Substitutions in a nanobody modelled against a bacterial nucleotidyltransferase domain

The target is a bacterial polymerase beta nucleotidyltransferase domain-containing protein.

Target sequence: MVAQEIRDIVSRFVEVVASRGIHIDKTMLYGSFATGTQTPDSDLDIAVISCDFGRDRYTEGKMLMQIAWRIDSRLHPVPVSIDSYMNDTWIPLIYEIREHGVEVS

Starting nanobody, numbered sequentially along the chain: QVQLQESGGGLVQPGGSLRLSCAASGFTEDILALRWYRQAPGEEREFVAFIPSFDDTTNYADSVKGRFTISRDNGKNTLYLQMNSLKPEDTAVYFCVAWLAFGGTSWGQGTQVTVSS

Structure prediction before any mutation:
């Protein structure tokens, strides 16, 4: 169970992302906060899955980071296309998100 | 692939100063933010400072505010941490960390800072 504080932070982040016109298909918390092994300074690893991602990952990642930076310094977002999330399960990052991630927001 | 190498650590007396450097090499255009973390023996890693690659807005842990300054050399892929008014509790291995646009992080090997009389 992900703590309410973390869910609130993610909700604020997701709200700003959506306000920029990004269609969010799914938001997945992964890493130590998803497995309950976090410390106070652990990264808050968030995958934003969207049909609008996949064209320019650098620009997409930069945009997410610019939003995240202003909300909580632990937020480390990654843009993931819906196609990659569904089909690229051989990629270690996608595998971790799917197998050990927790859907939030 | 991004490689990070810290330098500038050492032994210093309380109240002294050190300047840490972190040289980034490899696919450095993937870097969206650079951070300093530290870890004292037997303790968990602690965030120290953060600077994004796309502007100069910085953030610091409360324990170092006013004493430490993070900066970067835009033309040389080098991150700095100026540490002033050092205290024994600043003793730790200091790590440079890059947050990457394609996901994931890259960590340096660390540089030891020891503050002792």

Every structure and outcome here is a computed prediction, with no affinity measurement behind it.

What does E29L do in the nanobody's CDR1?

Result: The mutant scores about level with the template, meaning the best design so far, which here is the starting nanobody. Glu29 only grazes the target's Tyr58, and leucine does the same. This spot seems too peripheral for the exchange of a charge for a hydrocarbon to matter. Glu29 stays.

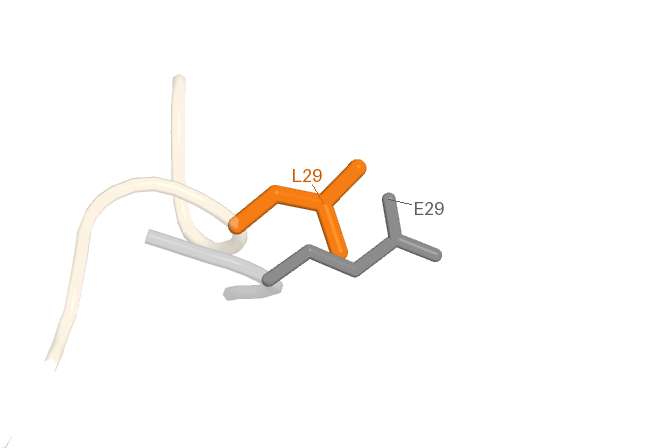
E29L is shown with the old side chain in gray and the new in orange; target residues, blue in these close-ups, are too distant to be drawn here. Dashes in these pictures mark polar contacts in a single prediction; the description keeps to bonds found in a majority of the models.

How does D30S, one residue along, compare?

Result: The score is essentially unchanged, and the template stands. Asp30 brushes the target's Tyr58, while the smaller, neutral serine makes no consistent contact. Neither that light touch nor the negative charge appears to contribute much.

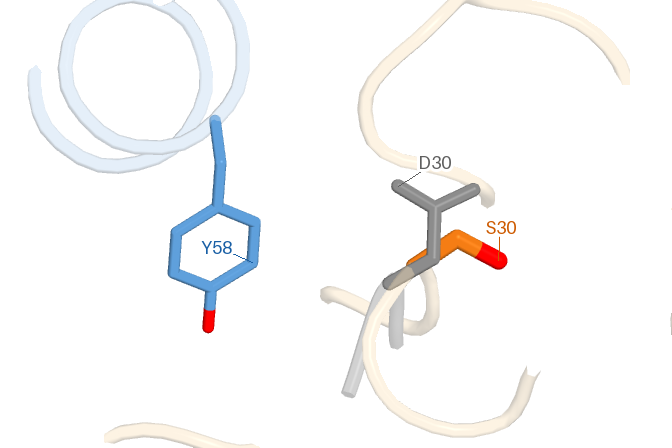
D30S is shown beside the target's Tyr58.

What happens with L100G in CDR3?

Result: Mutant and template are comparable by the score. Leu100 has only marginal contact with His76, on a strand of the target, and glycine retains it. The leucine side chain thus seems to do little at the interface, but removing it gains nothing, so it stays.

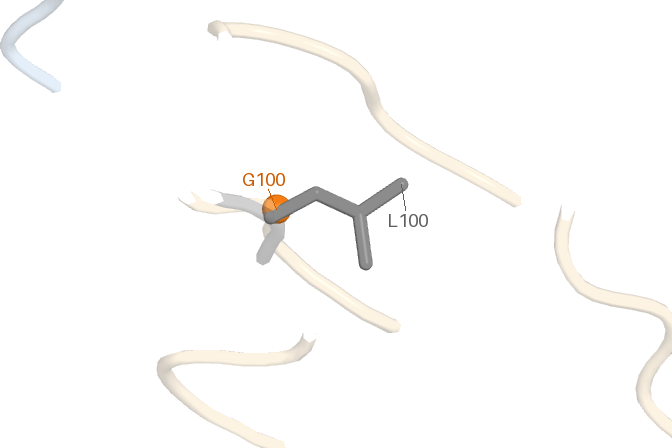
L100G is shown with no target residue near enough to draw.

What is the effect of F54N in CDR2?

Result: This mutant is far inferior by the score and is set aside. Phe54 lies against Lys62, Met65 and Gln66 on a target helix. With asparagine, the nanobody cannot be placed reliably, so there are no new contacts to interpret. A small amide probably cannot replace a broad ring resting on methionine and the hydrocarbon stems of lysine and glutamine.

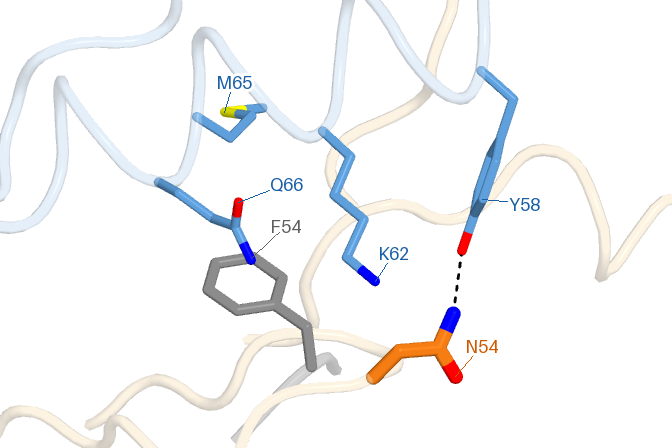
F54N is shown with the target's Tyr58, Lys62, Met65 and Gln66.

How do R35T, L100Y and G103R fare together?

Result: By the score they are far inferior, and none is kept. In the template, Arg35 of CDR1 hydrogen-bonds to the backbone of the target's Ser73. In CDR3, Leu100 grazes the target's His76, and Gly103 grazes its Val78 and Leu93. The mutant has no trustworthy modelled position. Threonine may be too short to preserve the bond, or the larger CDR3 residues may crowd the surface, but the causes cannot be separated.

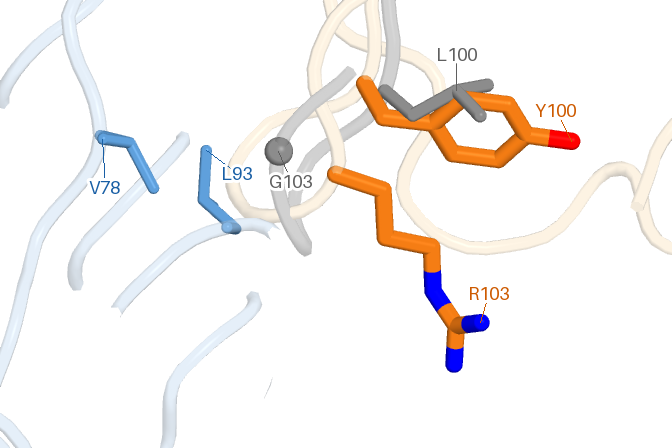
G103R and L100Y are shown near the target's Val78 and Leu93, with the mutant laid onto the template's pose.

What comes of T57G in CDR2?

Result: The mutant is superior by the score and becomes the template. The nanobody's Thr57 rests against the target's Trp69, whereas glycine hardly reaches it, so the gain comes with less contact. Glycine may let the loop bend more comfortably, or leave room around a tryptophan that the nanobody's Phe50 and Pro52 also meet.

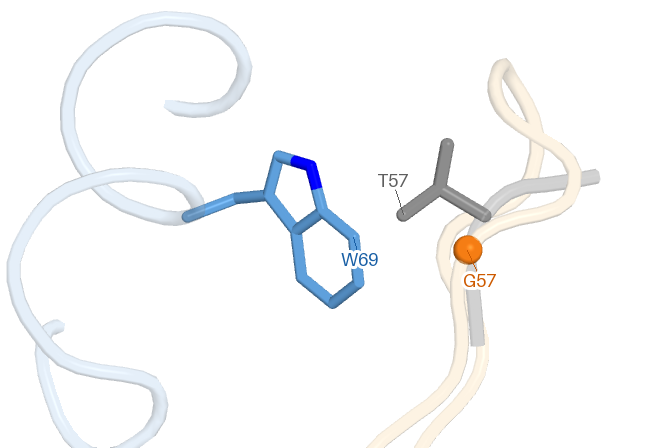
T57G is shown beside the target's Trp69.

What about combining L34Y, A101V and G104F?

Result: This combination is superior by the score, and all three substitutions enter the template. Position 34 in CDR1 has no lasting target contact as leucine or tyrosine. In CDR3, Val101 sits against the target's Tyr58 as alanine did, and Phe104 only brushes the target's His76, as glycine did. Elsewhere, the nanobody's Asn59 gains contact with the target's Ser73. The larger side chains might brace the nanobody's loops, but the contacts explain little and no single substitution can be credited.

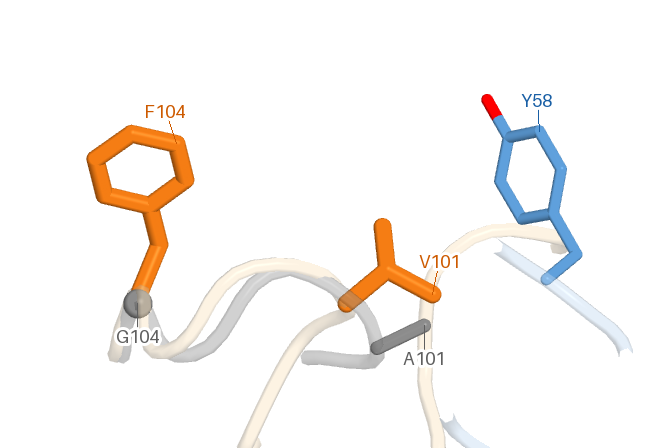
A101V and G104F are shown with the target's Tyr58.

Where does F102G in CDR3 lead?

Result: It gives a design superior by the score, which takes over as the template. Phe102 leans on the target's Arg57. Glycine gives up that contact and lightly touches the target's Val78 and Leu93, while the nanobody's Val101 now reaches Arg57. Removing the ring plausibly lets CDR3 settle differently, with its neighbor taking over the contact.

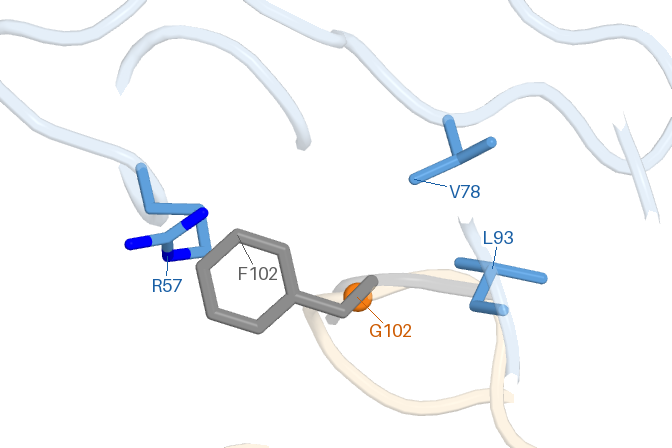
F102G is shown with the target's Arg57, Val78 and Leu93.

How does F54H behave in CDR2?

Result: The score marks it as far inferior, so Phe54 stays. Histidine keeps contact with the target's Lys62 and forms a backbone hydrogen bond with its Gln66, but loses phenylalanine's packing against Met65 and Gln66. The nanobody's framework Glu44 also parts from the target's Thr39. Taken with the asparagine mutant, this suggests that the site favors a large nonpolar face, for which a smaller polar ring is a poor replacement.

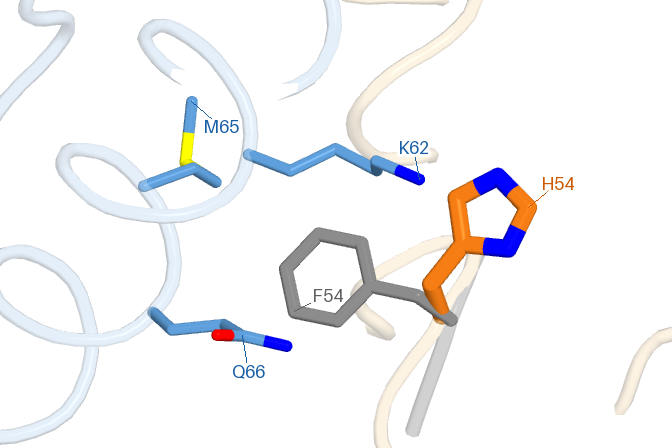
F54H is shown with the target's Lys62, Met65 and Gln66.

What follows from G57K in CDR2?

Result: Lysine is far inferior to glycine by the score, and Gly57 remains. The long side chain restores close contact with the target's Trp69, which glycine only skims. Threonine also made such contact and also trailed glycine, so this position seems to benefit from space or backbone freedom. Lysine's positive charge could be a further cost.

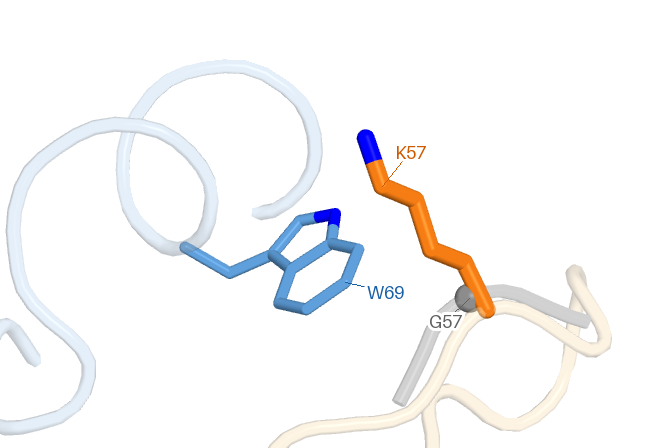
G57K is shown beside the target's Trp69.

What does the reversion V101A do in CDR3?

Result: It makes no clear difference to the score, and Val101 is retained. Valine contacts the target's Arg57 and Tyr58, while alanine reaches only Tyr58. The Arg57 contact therefore looks dispensable, which makes it an unlikely explanation for the gain from F102G. In this template, either small nonpolar residue serves.

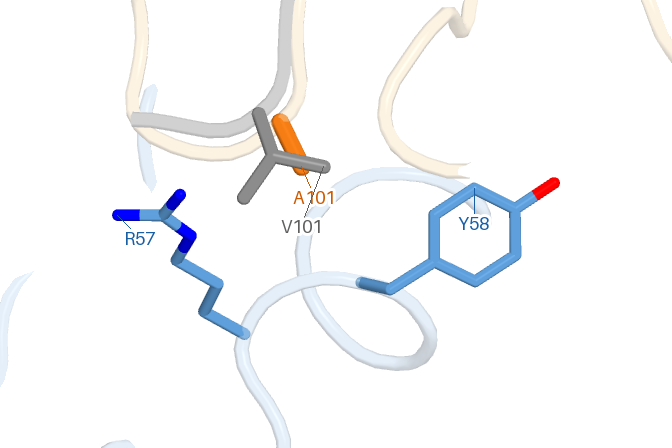
V101A is shown with the target's Arg57 and Tyr58.

How does L32Y in CDR1 turn out?

Result: The mutant is far inferior by the score, leaving Leu32 in place. Leucine nestles against the target's Tyr58, Gly61 and Lys62. Tyrosine keeps the latter two, trades Tyr58 for Met65, and hydrogen-bonds to the backbone of the target's Pro77. Having no side chain, Gly61 leaves a hollow on the helix. Leucine probably fits it better than a long, rigid ring with a polar tip, despite the added bond.

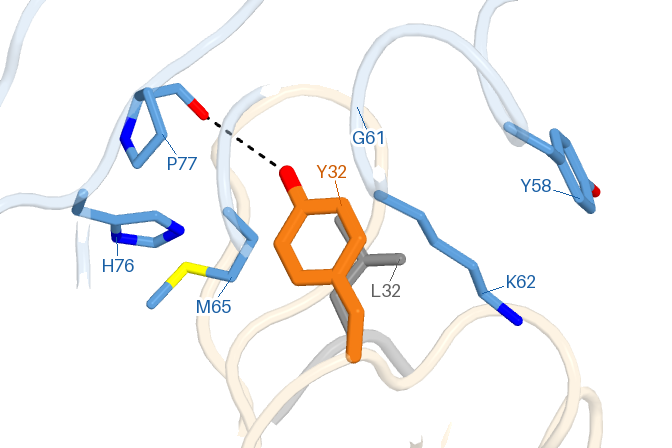
L32Y is shown with the target's Tyr58, Gly61, Lys62, Met65, His76 and Pro77.

What is the outcome of P52L in CDR2?

Result: Superior by the score, this mutant becomes the template. Pro52 contacts the target's Trp69, and leucine spans both Trp69 and Met65, one helical turn apart. Nearby, the nanobody's Asp55 exchanges a salt bridge with the target's Arg70 for a hydrogen bond to its Gln66. Fuller coverage of the hydrophobic patch is a likely reason for the gain, though releasing proline's backbone constraint may also help.

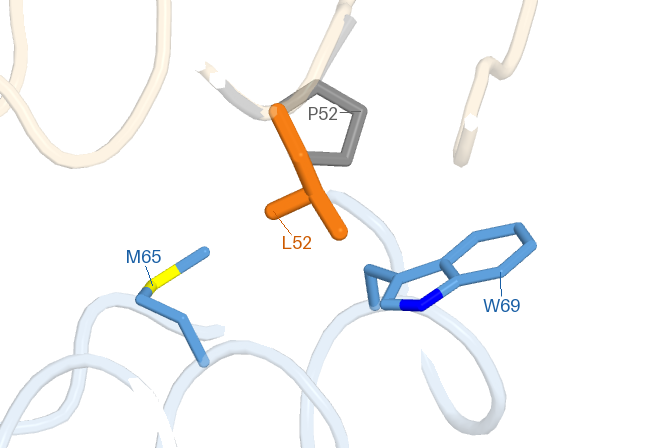
P52L is shown with the target's Met65 and Trp69.

How does G102I in CDR3 measure up?

Result: It is inferior by the score, so Gly102 stays. Isoleucine keeps glycine's faint contacts with the target's Val78 and Leu93 and adds an equally faint one with Arg57. Its bulk brings no firm packing. Since phenylalanine also trailed glycine, the loop may need flexibility or clearance here.

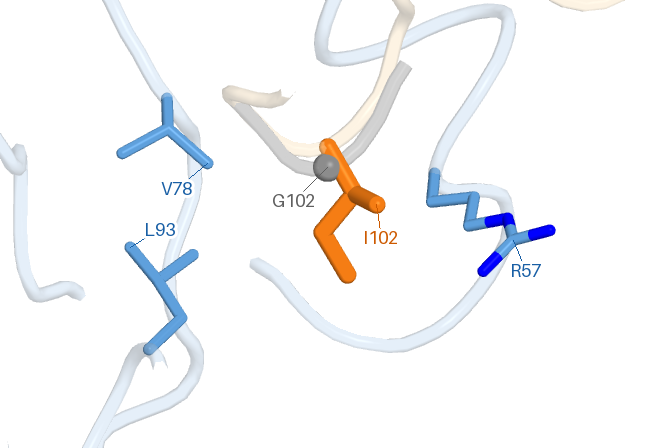
G102I is shown with the target's Arg57, Val78 and Leu93.

What happens when CDR3 carries L100W, V101T and G102R?

Result: The trio is inferior by the score, and the template is unchanged. Trp100 makes a backbone hydrogen bond with the target's His76, which leucine only grazed. Thr101 keeps valine's contact with the target's Tyr58 but loses Arg57. Arg102 lies against that same Arg57, bringing two positive charges together where glycine placed none. Repulsion and the loss of glycine are plausible costs, although neither is isolated here.

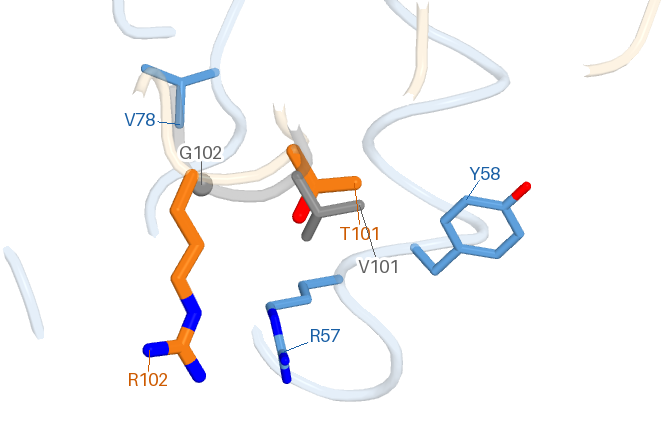
V101T and G102R are shown with the target's Arg57, Tyr58 and Val78.

What does L52I change in CDR2?

Result: The two designs are about equal by the score, and Leu52 is kept. Isoleucine covers the target's Met65 and Trp69 just as leucine does. The patch seems to favor a hydrophobic side chain of this size, with little regard to where it branches.

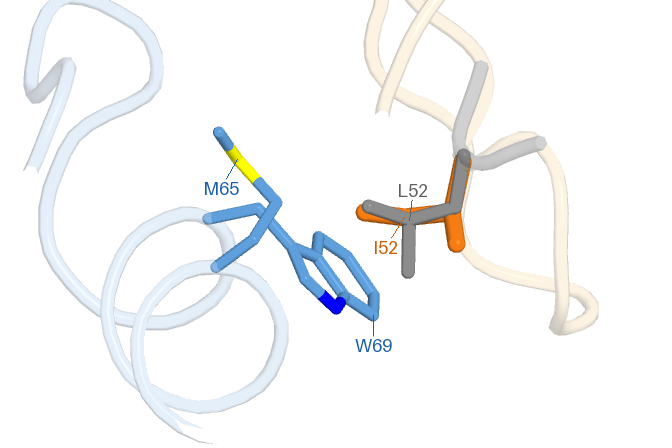
L52I is shown with the target's Met65 and Trp69.

How do the reversions G57T, V101A and G102F act together?

Result: The mutant is inferior by the score and is not carried forward. Thr57 again presses on the target's Trp69 and Phe102 on its Arg57, while Ala101 keeps only Tyr58. The nanobody's Phe50 gains the target's Ser73 but loses Met65, and its Asp55 no longer bonds to Gln66. V101A alone was neutral, so losing the two glycines is the likelier cause, in line with their separate tests.

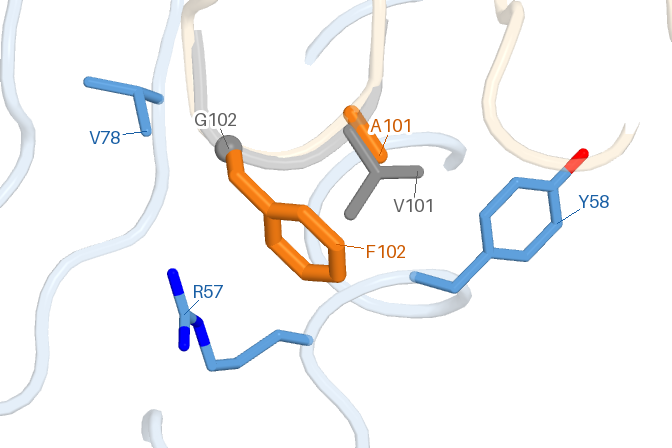
V101A and G102F are shown with the target's Arg57, Tyr58 and Val78.

What is seen with L32D in CDR1?

Result: Aspartate is far inferior by the score, and Leu32 remains. In this template, leucine lies against the target's Gly61, Lys62 and Met65. Aspartate forms a salt bridge with Lys62 and still meets Met65, but leaves Gly61, while the nanobody's Ile31 gains a backbone hydrogen bond with Lys62. Farther away, framework residues Tyr37, Glu44 and Phe47 lose interactions with the target's Asp43, Thr39 and Asp41, respectively. As with tyrosine, new polar bonds apparently cannot replace leucine's nonpolar fit, and here the whole nanobody may shift.

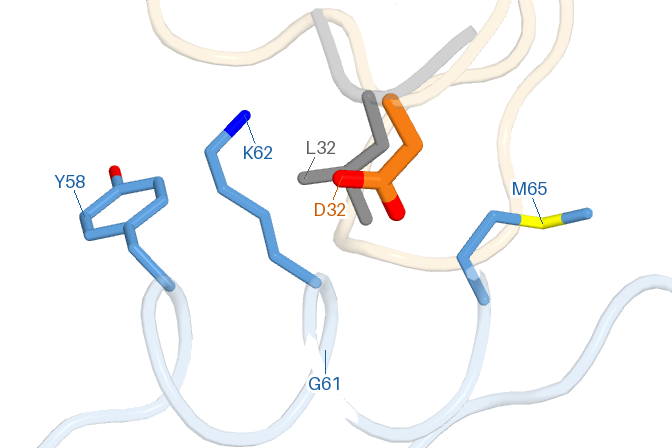
L32D is shown with the target's Tyr58, Gly61, Lys62 and Met65.

The best design overall is the template established by P52L, carrying L34Y, P52L, T57G, A101V, F102G and G104F. It is far superior to the starting nanobody by the score, and its interface is predicted with confidence.

Final sequence: QVQLQESGGGLVQPGGSLRLSCAASGFTEDILAYRWYRQAPGEEREFVAFILSFDDGTNYADSVKGRFTISRDNGKNTLYLQMNSLKPEDTAVYFCVAWLVGGFTSWGQGTQVTVSS

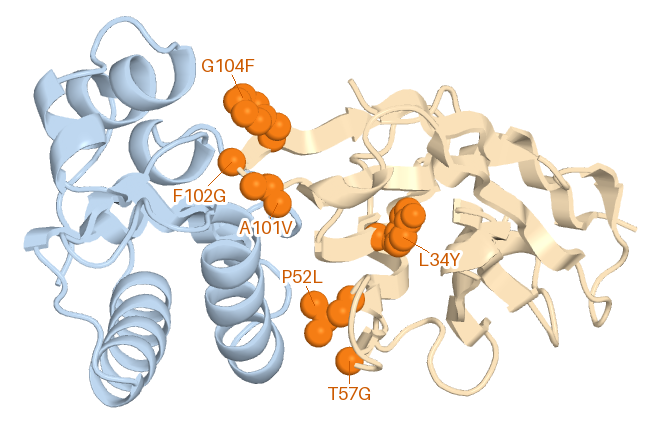
The whole final complex is shown with the target in pale blue, the nanobody in pale orange and the side chains that differ from the start as orange spheres.

What does this target want from a binder?

The predictions favor nonpolar coverage of the target helix running through Gly61, Lys62, Met65, Gln66 and Trp69. On the nanobody, that means leucine at 32, phenylalanine at 54, and leucine or isoleucine at 52, alongside Phe50. Valine or alanine at 101 suits the target's Tyr58. Glycine is favored at nanobody positions 57 and 102, while the substitutions tried singly at 29, 30 and 100 matter little.

The rest of the modelled interface rests on residues never tested alone. The nanobody's Trp99 spreads across the target's Asp43, Met65, Arg74, Leu75 and His76. Its Arg35, Tyr37, Asp55 and Phe47 make hydrogen bonds with the target's Ser73, Asp43, Gln66 and Asp41, respectively, those with Ser73 and Asp41 involving backbone. Its Glu44 and Asn59 rest against the target's Thr39 and Ser73.

The predictions disfavor polar or charged replacements at nanobody positions 32 and 54, even ones that add a hydrogen bond or salt bridge. They also disfavor side chains at 57 and 102, and possibly a positive charge beside the target's Arg57. Here, a well-fitted hydrophobic surface with room for the loops appears to count for more than extra contacts.